# Designing a minibinder for a 2'-5' RNA ligase

The target is a 2'-5' RNA ligase from Lactobacillaceae.

Target sequence: MERSILIFPEFDNIKLVQEIRQKYDSLYMHIRPHISLVFPFKSTLQNSLIFDVLCKTSQNMSSFSIDISRVSGDYKNGYVWLEIGKNERDIRELHRRLYDNELFSSYELKSKKYIPHITVAQGLQRERAFSLAKELNKRGNSITAKVKSISVEEILANGDSKEIFSKKLITSR

Starting binder sequence: DDDEAIFYERLDDGRYRIMDVYRSSSSSRDSRGRPRYRYYYYYFYVDEDGNRYGFKFRYSDSDFDFFD

Backbone model:
């Protein structure tokens, strides 16, 4: 079973994100805008064990707001993304705690720097990815959202995201 | 505060079952020292037209595992 652990933010205006993704992201029809926490892995781990780890790693963490600091990407590999600004450290902390857990630590690619982000384009040529990022930065961004849960998905053979469950964060005041 | 999860299950007849599951924030221990949690849950069905019905409340202080 191929699974991942991710955040589906509750956007104030998801249209701002989806209009970009519809043009430039082949995953537009397969998965909602998201922030990866544990990248796709193949495992027979029981979902109950994953839920227990989500409870432990998010203990005492309340729901929080996010915005976008800038548009960047891995242009060489054809990616453009929205980098998380406000409260990106909470997302980094979740990512670190999850991969520090023995259930997931063997899946971590330690040579890669983790940048909390929402992908909006992929499969572009390098120059097009760079140009798109510059254009989106020039427009500015007003994208804001709330992080209220941590979700577990199964990735189906056709690339569709099957959302299995989401662990709710404590409601903030 | 109890830990909360939302579950989504597609049924063979095309309906969805939505489950709002709460797990006690503390546990007791069984005879092997393994944590044993209490669970409470609400569920309802969503038909193909989007109608919600069949609301039920359940609780369990035993081996409850909707996850697998």

Every structure and outcome here is a computational prediction, not a measurement.

## Candidate 1

With D1N, E4N, A5V and D68E, the binder ranks worse than the start and has no reliable pose. In the starting design, A5 rests against target F51, E4 pairs its backbone with target K168, and D68 hydrogen-bonds to target N47 and S48. Valine may crowd F51, or the longer glutamate may miss those bonds.

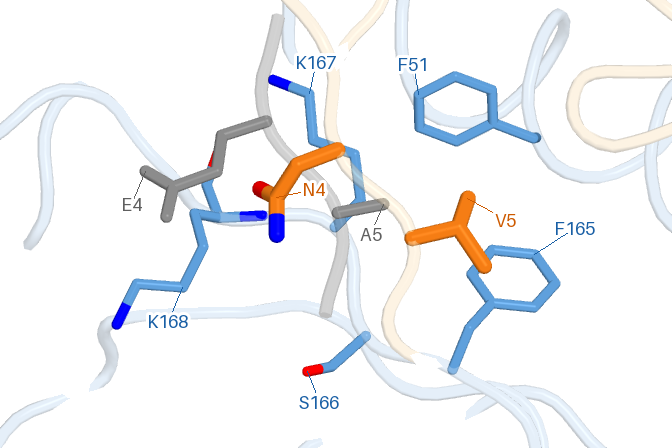
E4N and A5V are overlaid on the earlier pose near target F51 and K168, with old side chains gray, new ones orange and target residues blue. Here and below, any dashes link polar atoms that lie close in one sampled model; the description keeps to bonds found in a majority of the models.

## Candidate 2

The changes I6V, Y8F, R10Y and D63L improve predicted binding, making this the current lead. V6 and F8 preserve the backbone pairing with target S166 and I164, while F8 shifts its ring from target F165 to E163. Where arginine had no lasting contact, Y10 lies against target K162 and hydrogen-bonds to the E163 backbone. L63 adds a nonpolar surface against target S48 and F51.

Nearby, binder F7 gains contact with F51 and E4 forms a salt bridge to target K168, though F67 loses its packing. The new contacts plausibly explain the gain, but no single change can claim it.

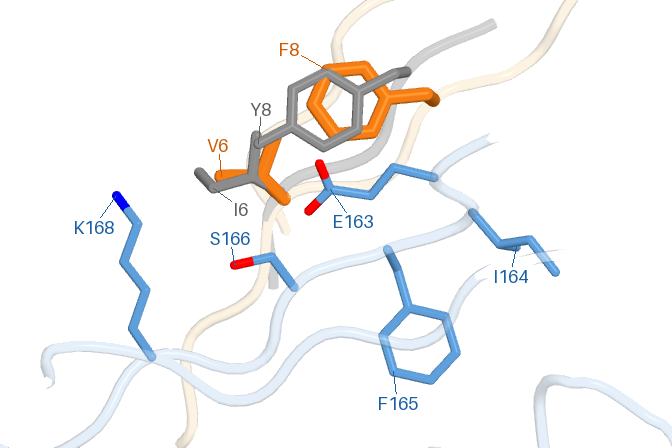
I6V and Y8F are shown beside target E163, I164, F165, S166 and K168.

## Candidate 3

Combining A5S, V6S, F7Y and Y10Q ranks far worse, leaving the binder's placement uncertain. In the lead, A5 and F7 both meet target F51. Adding hydroxyls there probably suits the oily surface poorly, and glutamine gives up the ring that lies against target K162.

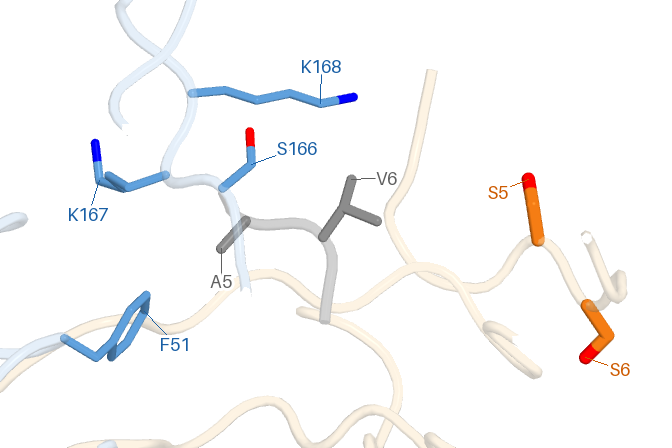
V6S and A5S are laid onto the lead's pose near target F51, S166 and K167.

## Candidate 4

S27D, Y40R, F64A and F67V come out ahead in the prediction, and all carry forward into the new lead. Unlike the phenylalanine it replaces, V67 nestles against target N47 and S48, with a backbone hydrogen bond to N47. A64 grazes S48, and binder D68 gains contact with target Q46 and hydrogen bonds to the N47 and S48 backbone. Smaller side chains may let this end of the binder settle closer. Positions 27 and 40 have no persistent target contact before or after.

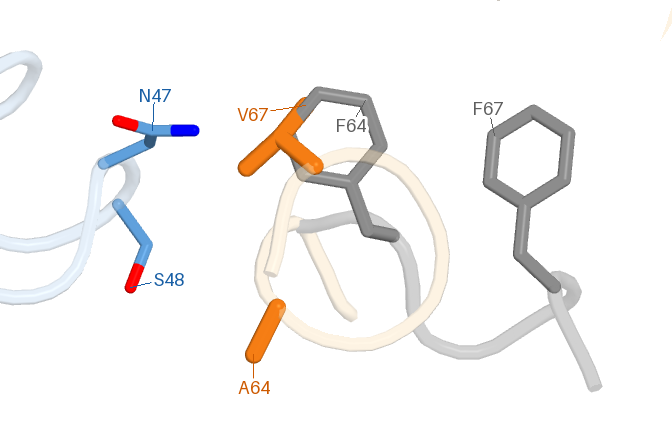
F67V and F64A appear beside target N47 and S48, with the old binder laid onto the new pose.

## Candidate 5

Under A5G, V67L and D68G, the modelled interface deteriorates sharply and no dependable pose emerges. Glycine removes both the methyl group touching target F51 and the carboxylate bonding to target S48, and it loosens the backbone. Leucine may also fit less well than V67 beside target N47.

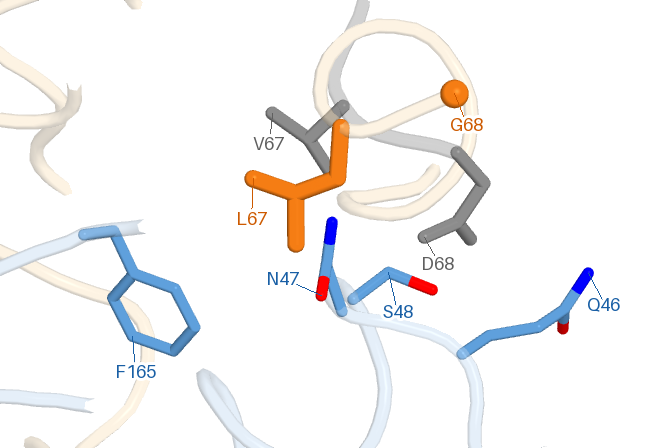
D68G and V67L are placed on the lead's pose near target Q46, N47 and S48.

## Candidate 6

The set I18V, Y41I and D49S ranks better and becomes the current lead. None of these binder positions steadily touches the target in either design, so contacts do not explain the gain. An effect on the binder's own fold is possible.

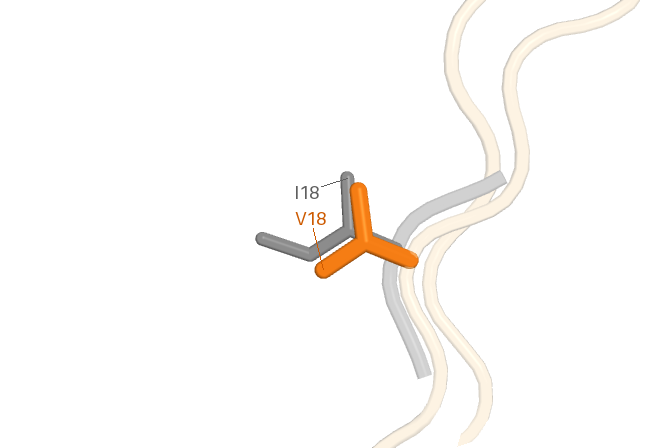
I18V is shown with no target residue close enough to draw.

## Candidate 7

Predicted binding is greatly reduced by D3E, F7H, R23K and V67A, and the pose is unresolved. In the lead, D3 and R23 form salt bridges with target K167 and D52, respectively, and both touch target C55. The replacements keep their charges but alter their reach. Histidine also offers target F51 and F165 a smaller, more polar ring, while alanine trims the surface meeting target N47.

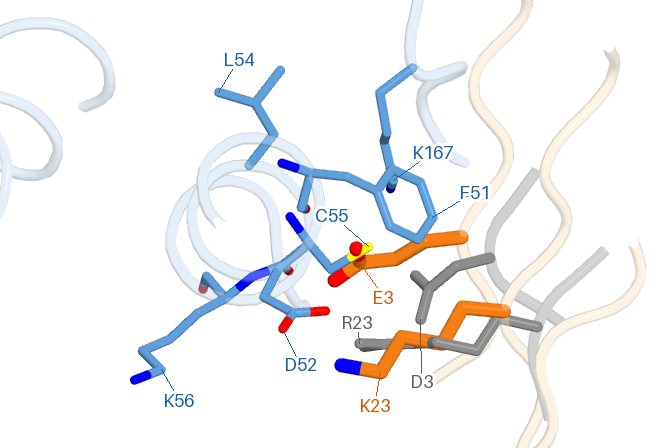
D3E and R23K are overlaid on the lead's pose near target F51, D52, C55 and K167.

## Candidate 8

F7Y, Y39N, L63D and A64N together fall far behind in the prediction, with no trustworthy placement. F7 and L63 both cover target F51 in the lead, so a hydroxyl and a charge there could be costly to bury. Y39 and A64 only brush the target, giving fewer clues to their role.

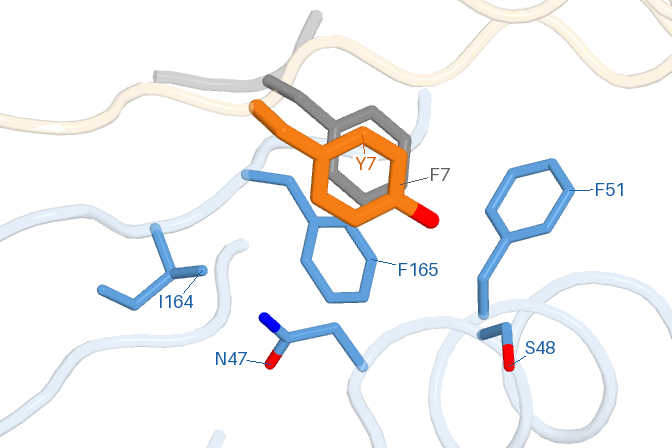
F7Y sits on the lead's pose near target N47, F51 and F165.

## Candidate 9

The combination D3E, F8R and Y10F is computed to be strongly unfavorable and yields no clear pose. Arginine might seem a partner for target E163, but it sacrifices the flat ring resting there. Phenylalanine lacks the hydroxyl that Y10 can offer the E163 backbone, and lengthening D3 may disturb its salt bridge to target K167.

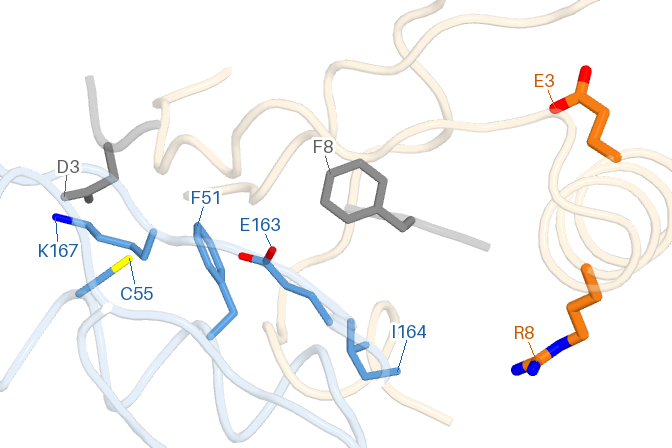
D3E and F8R are superimposed on the lead's pose near target C55, E163 and K167.

## Candidate 10

With V6M, F8E and L63I, the design ranks much worse and cannot be placed with confidence. F8E would put a negative charge next to target E163, a plausible source of repulsion. Isoleucine stays hydrophobic, but branches closer to the backbone than leucine and may meet target F51 differently.

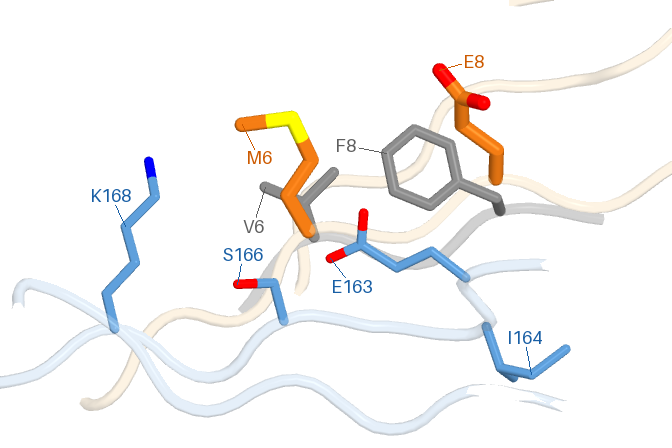
V6M and F8E are laid onto the lead's pose beside target E163, I164 and S166.

## Candidate 11

F8Y, Y10R and L63F make the modelled interface much poorer. The first two restore starting residues: Y8 moves back from target E163 to F165, and R10 loses the tyrosine's hold on target K162 and E163. F63 touches target N47 as well as S48 and F51, but binder F7 loses F51, V67 loses its bond to N47, and E4 loses its salt bridge. The larger ring may gain contact at its neighbors' expense.

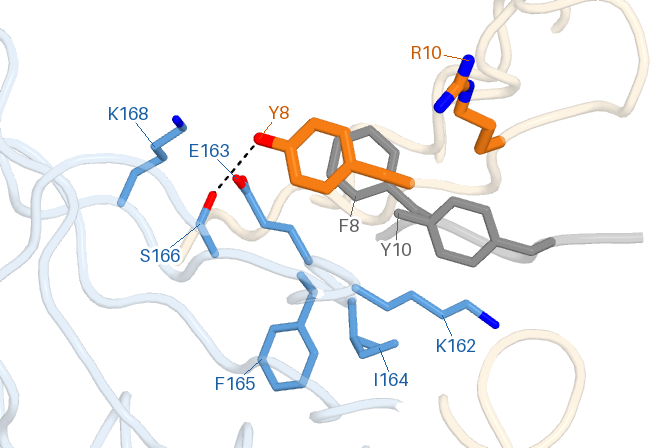
F8Y and Y10R are shown near target K162, E163, I164 and F165.

## Candidate 12

Introducing E4M, F8L, L63N and D68Y leaves the design far behind the lead, its predicted pose in doubt. Methionine cannot form the salt bridge to target K168, and tyrosine is a bulky substitute for the aspartate bonded to target N47 and S48. Position 8 also loses its ring, while position 63 turns polar beside target F51.

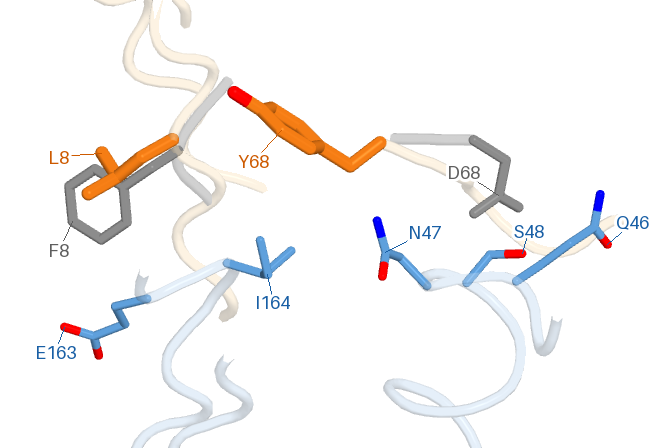
D68Y and F8L are overlaid on the lead's pose near target Q46, N47, S48 and E163.

## Candidate 13

V6I, Y10R, D20V and A64F reduce predicted binding. I6 keeps the backbone bond to target S166, and position 20 still has no lasting contact. F64 reaches target Q46, while binder D68 shifts its packing from target S48 to N47. The clearest loss is again R10 letting go of target K162 and E163, which suggests that tyrosine is useful here.

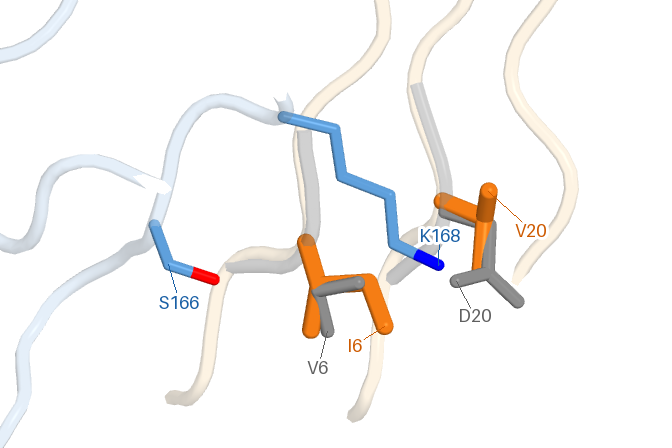
V6I and D20V are shown with target S166 and K168.

## Candidate 14

A5R, F8Y and L63I rank far worse, with no convincing pose. In the lead, A5 fits against target F51 and K167, so arginine would bring both bulk and a positive charge next to a lysine. The other two changes have each appeared in a poorly ranked combination already and may contribute too.

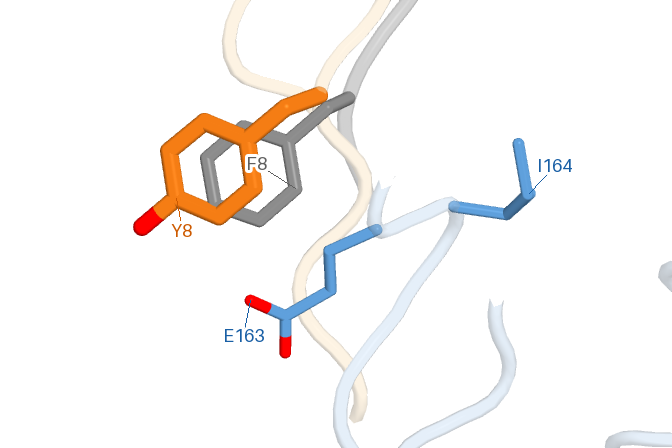
F8Y is placed on the lead's pose beside target E163 and I164.

## Candidate 15

The prediction for V6F, F7Y, L63D and D68T is strongly unfavorable. Y7 keeps target F165 but loses F51, and D63 only skims target S48, leaving F51 with less cover. Of the contacts D68 made, T68 has just a backbone bond to target N47. Binder D3 and E4 lose their salt bridges, and R23 leaves target C55. New contacts from F6 to target K168 and from F8 to F165 apparently cannot compensate.

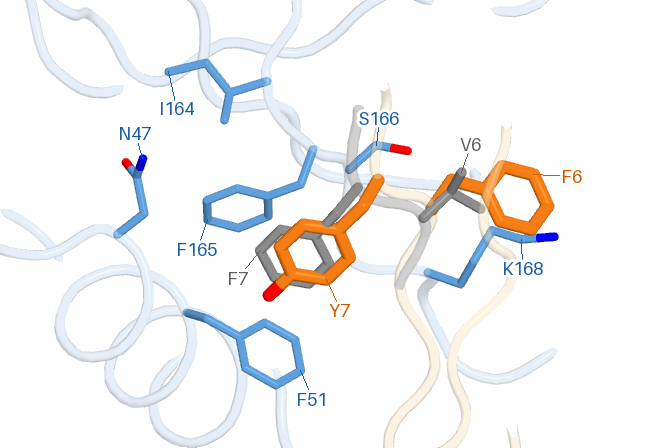
V6F and F7Y are shown near target F51, F165, S166 and K168.

## Candidate 16

After D1M, V6M, F7E and A64T, predicted binding drops steeply and the pose is unreliable. F7E is the likeliest culprit, since it replaces a ring touching target F51 and F165 with a carboxylate that favors water. The other positions contribute little side-chain contact in the lead.

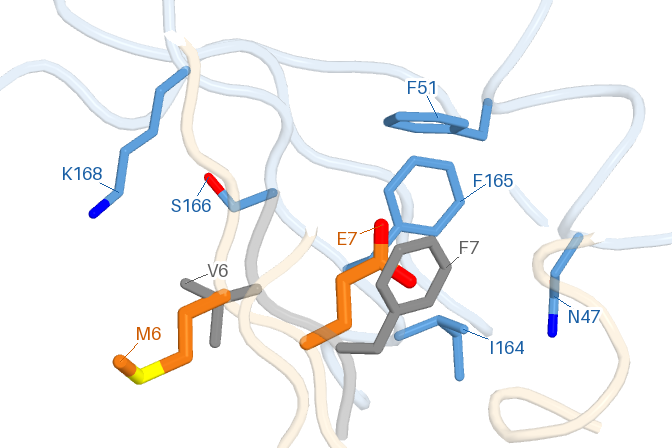
F7E and V6M are superimposed on the lead's pose near target F51, F165 and S166.

## Candidate 17

E4D, Y39F and A64D come out far behind, without a settled pose in the model. The shorter aspartate may struggle to reach target K168. Y39F removes a hydroxyl from a ring near target F51 and D52, and A64D adds charge beside target S48. The lead's contacts do not clearly account for so large a drop.

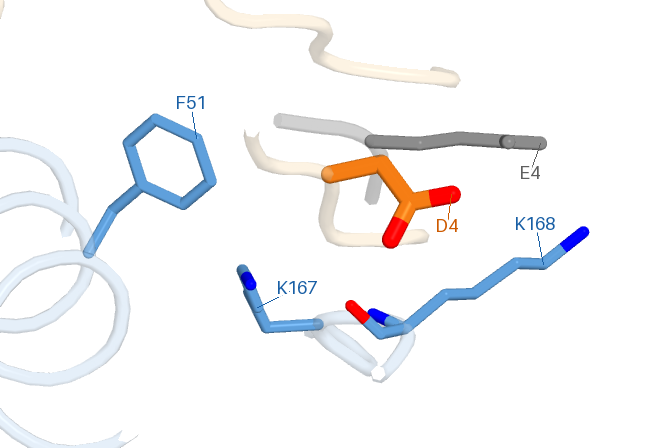
E4D is laid onto the lead's pose near target K167 and K168.

## Candidate 18

With D3N, E4K, F7Y and L63Q, the design ranks much worse and its position is uncertain. The first two remove the acids paired with target K167 and K168, and the new lysine could repel them. The other two make the surface facing target F51 more polar.

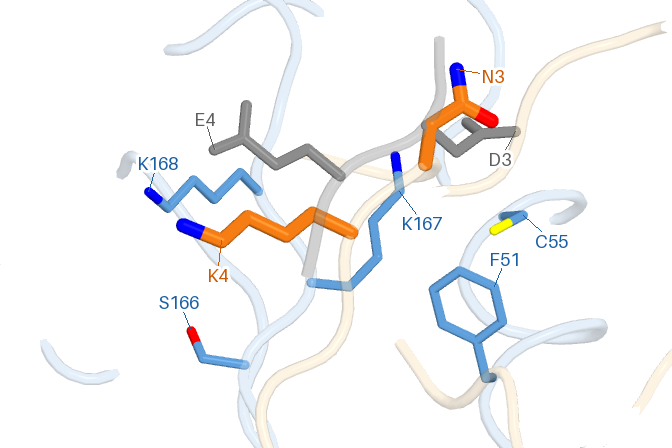
E4K and D3N are overlaid on the lead's pose near target C55, K167 and K168.

## The final design

Candidate 6 is the best overall, combining its changes with those of candidates 2 and 4. It ranks far better than the start and has a confidently predicted interface.

Final binder sequence: DDDEAVFFEYLDDGRYRVMDVYRSSSDSRDSRGRPRYRYRIYYFYVDESGNRYGFKFRYSDSLADFVD

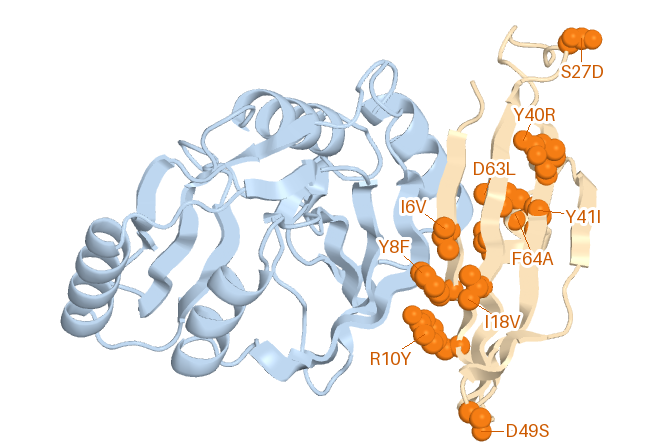
The final complex shows the target in pale blue and the binder in pale orange, with side chains that differ from the start as orange spheres.

## What this target wants

The predictions favor a binder strand whose backbone pairs with target I164, S166 and K168 through positions 8, 6 and 4. Along that strand, they favor the acids D3 and E4 facing target K167 and K168, and the aromatic rings F8 and Y10 beside target E163 and K162.

Around target F51, the preferred set is a small A5, a nonpolar F7 that also reaches target F165, and L63. Binder R23 flanks this patch and supplies a positive charge for target D52. At the binder's tail, compact A64 and V67 and a hydrogen-bonding D68 suit target Q46, N47 and S48.

The predictions argue against polar or charged replacements at 7 and 63, bulk at 5, charge at 8, arginine at 10, and losing the acids at 3, 4 and 68. Even conservative swaps often appear in poorly ranked designs. Since every candidate combines several changes, each preference for a single position remains an inference.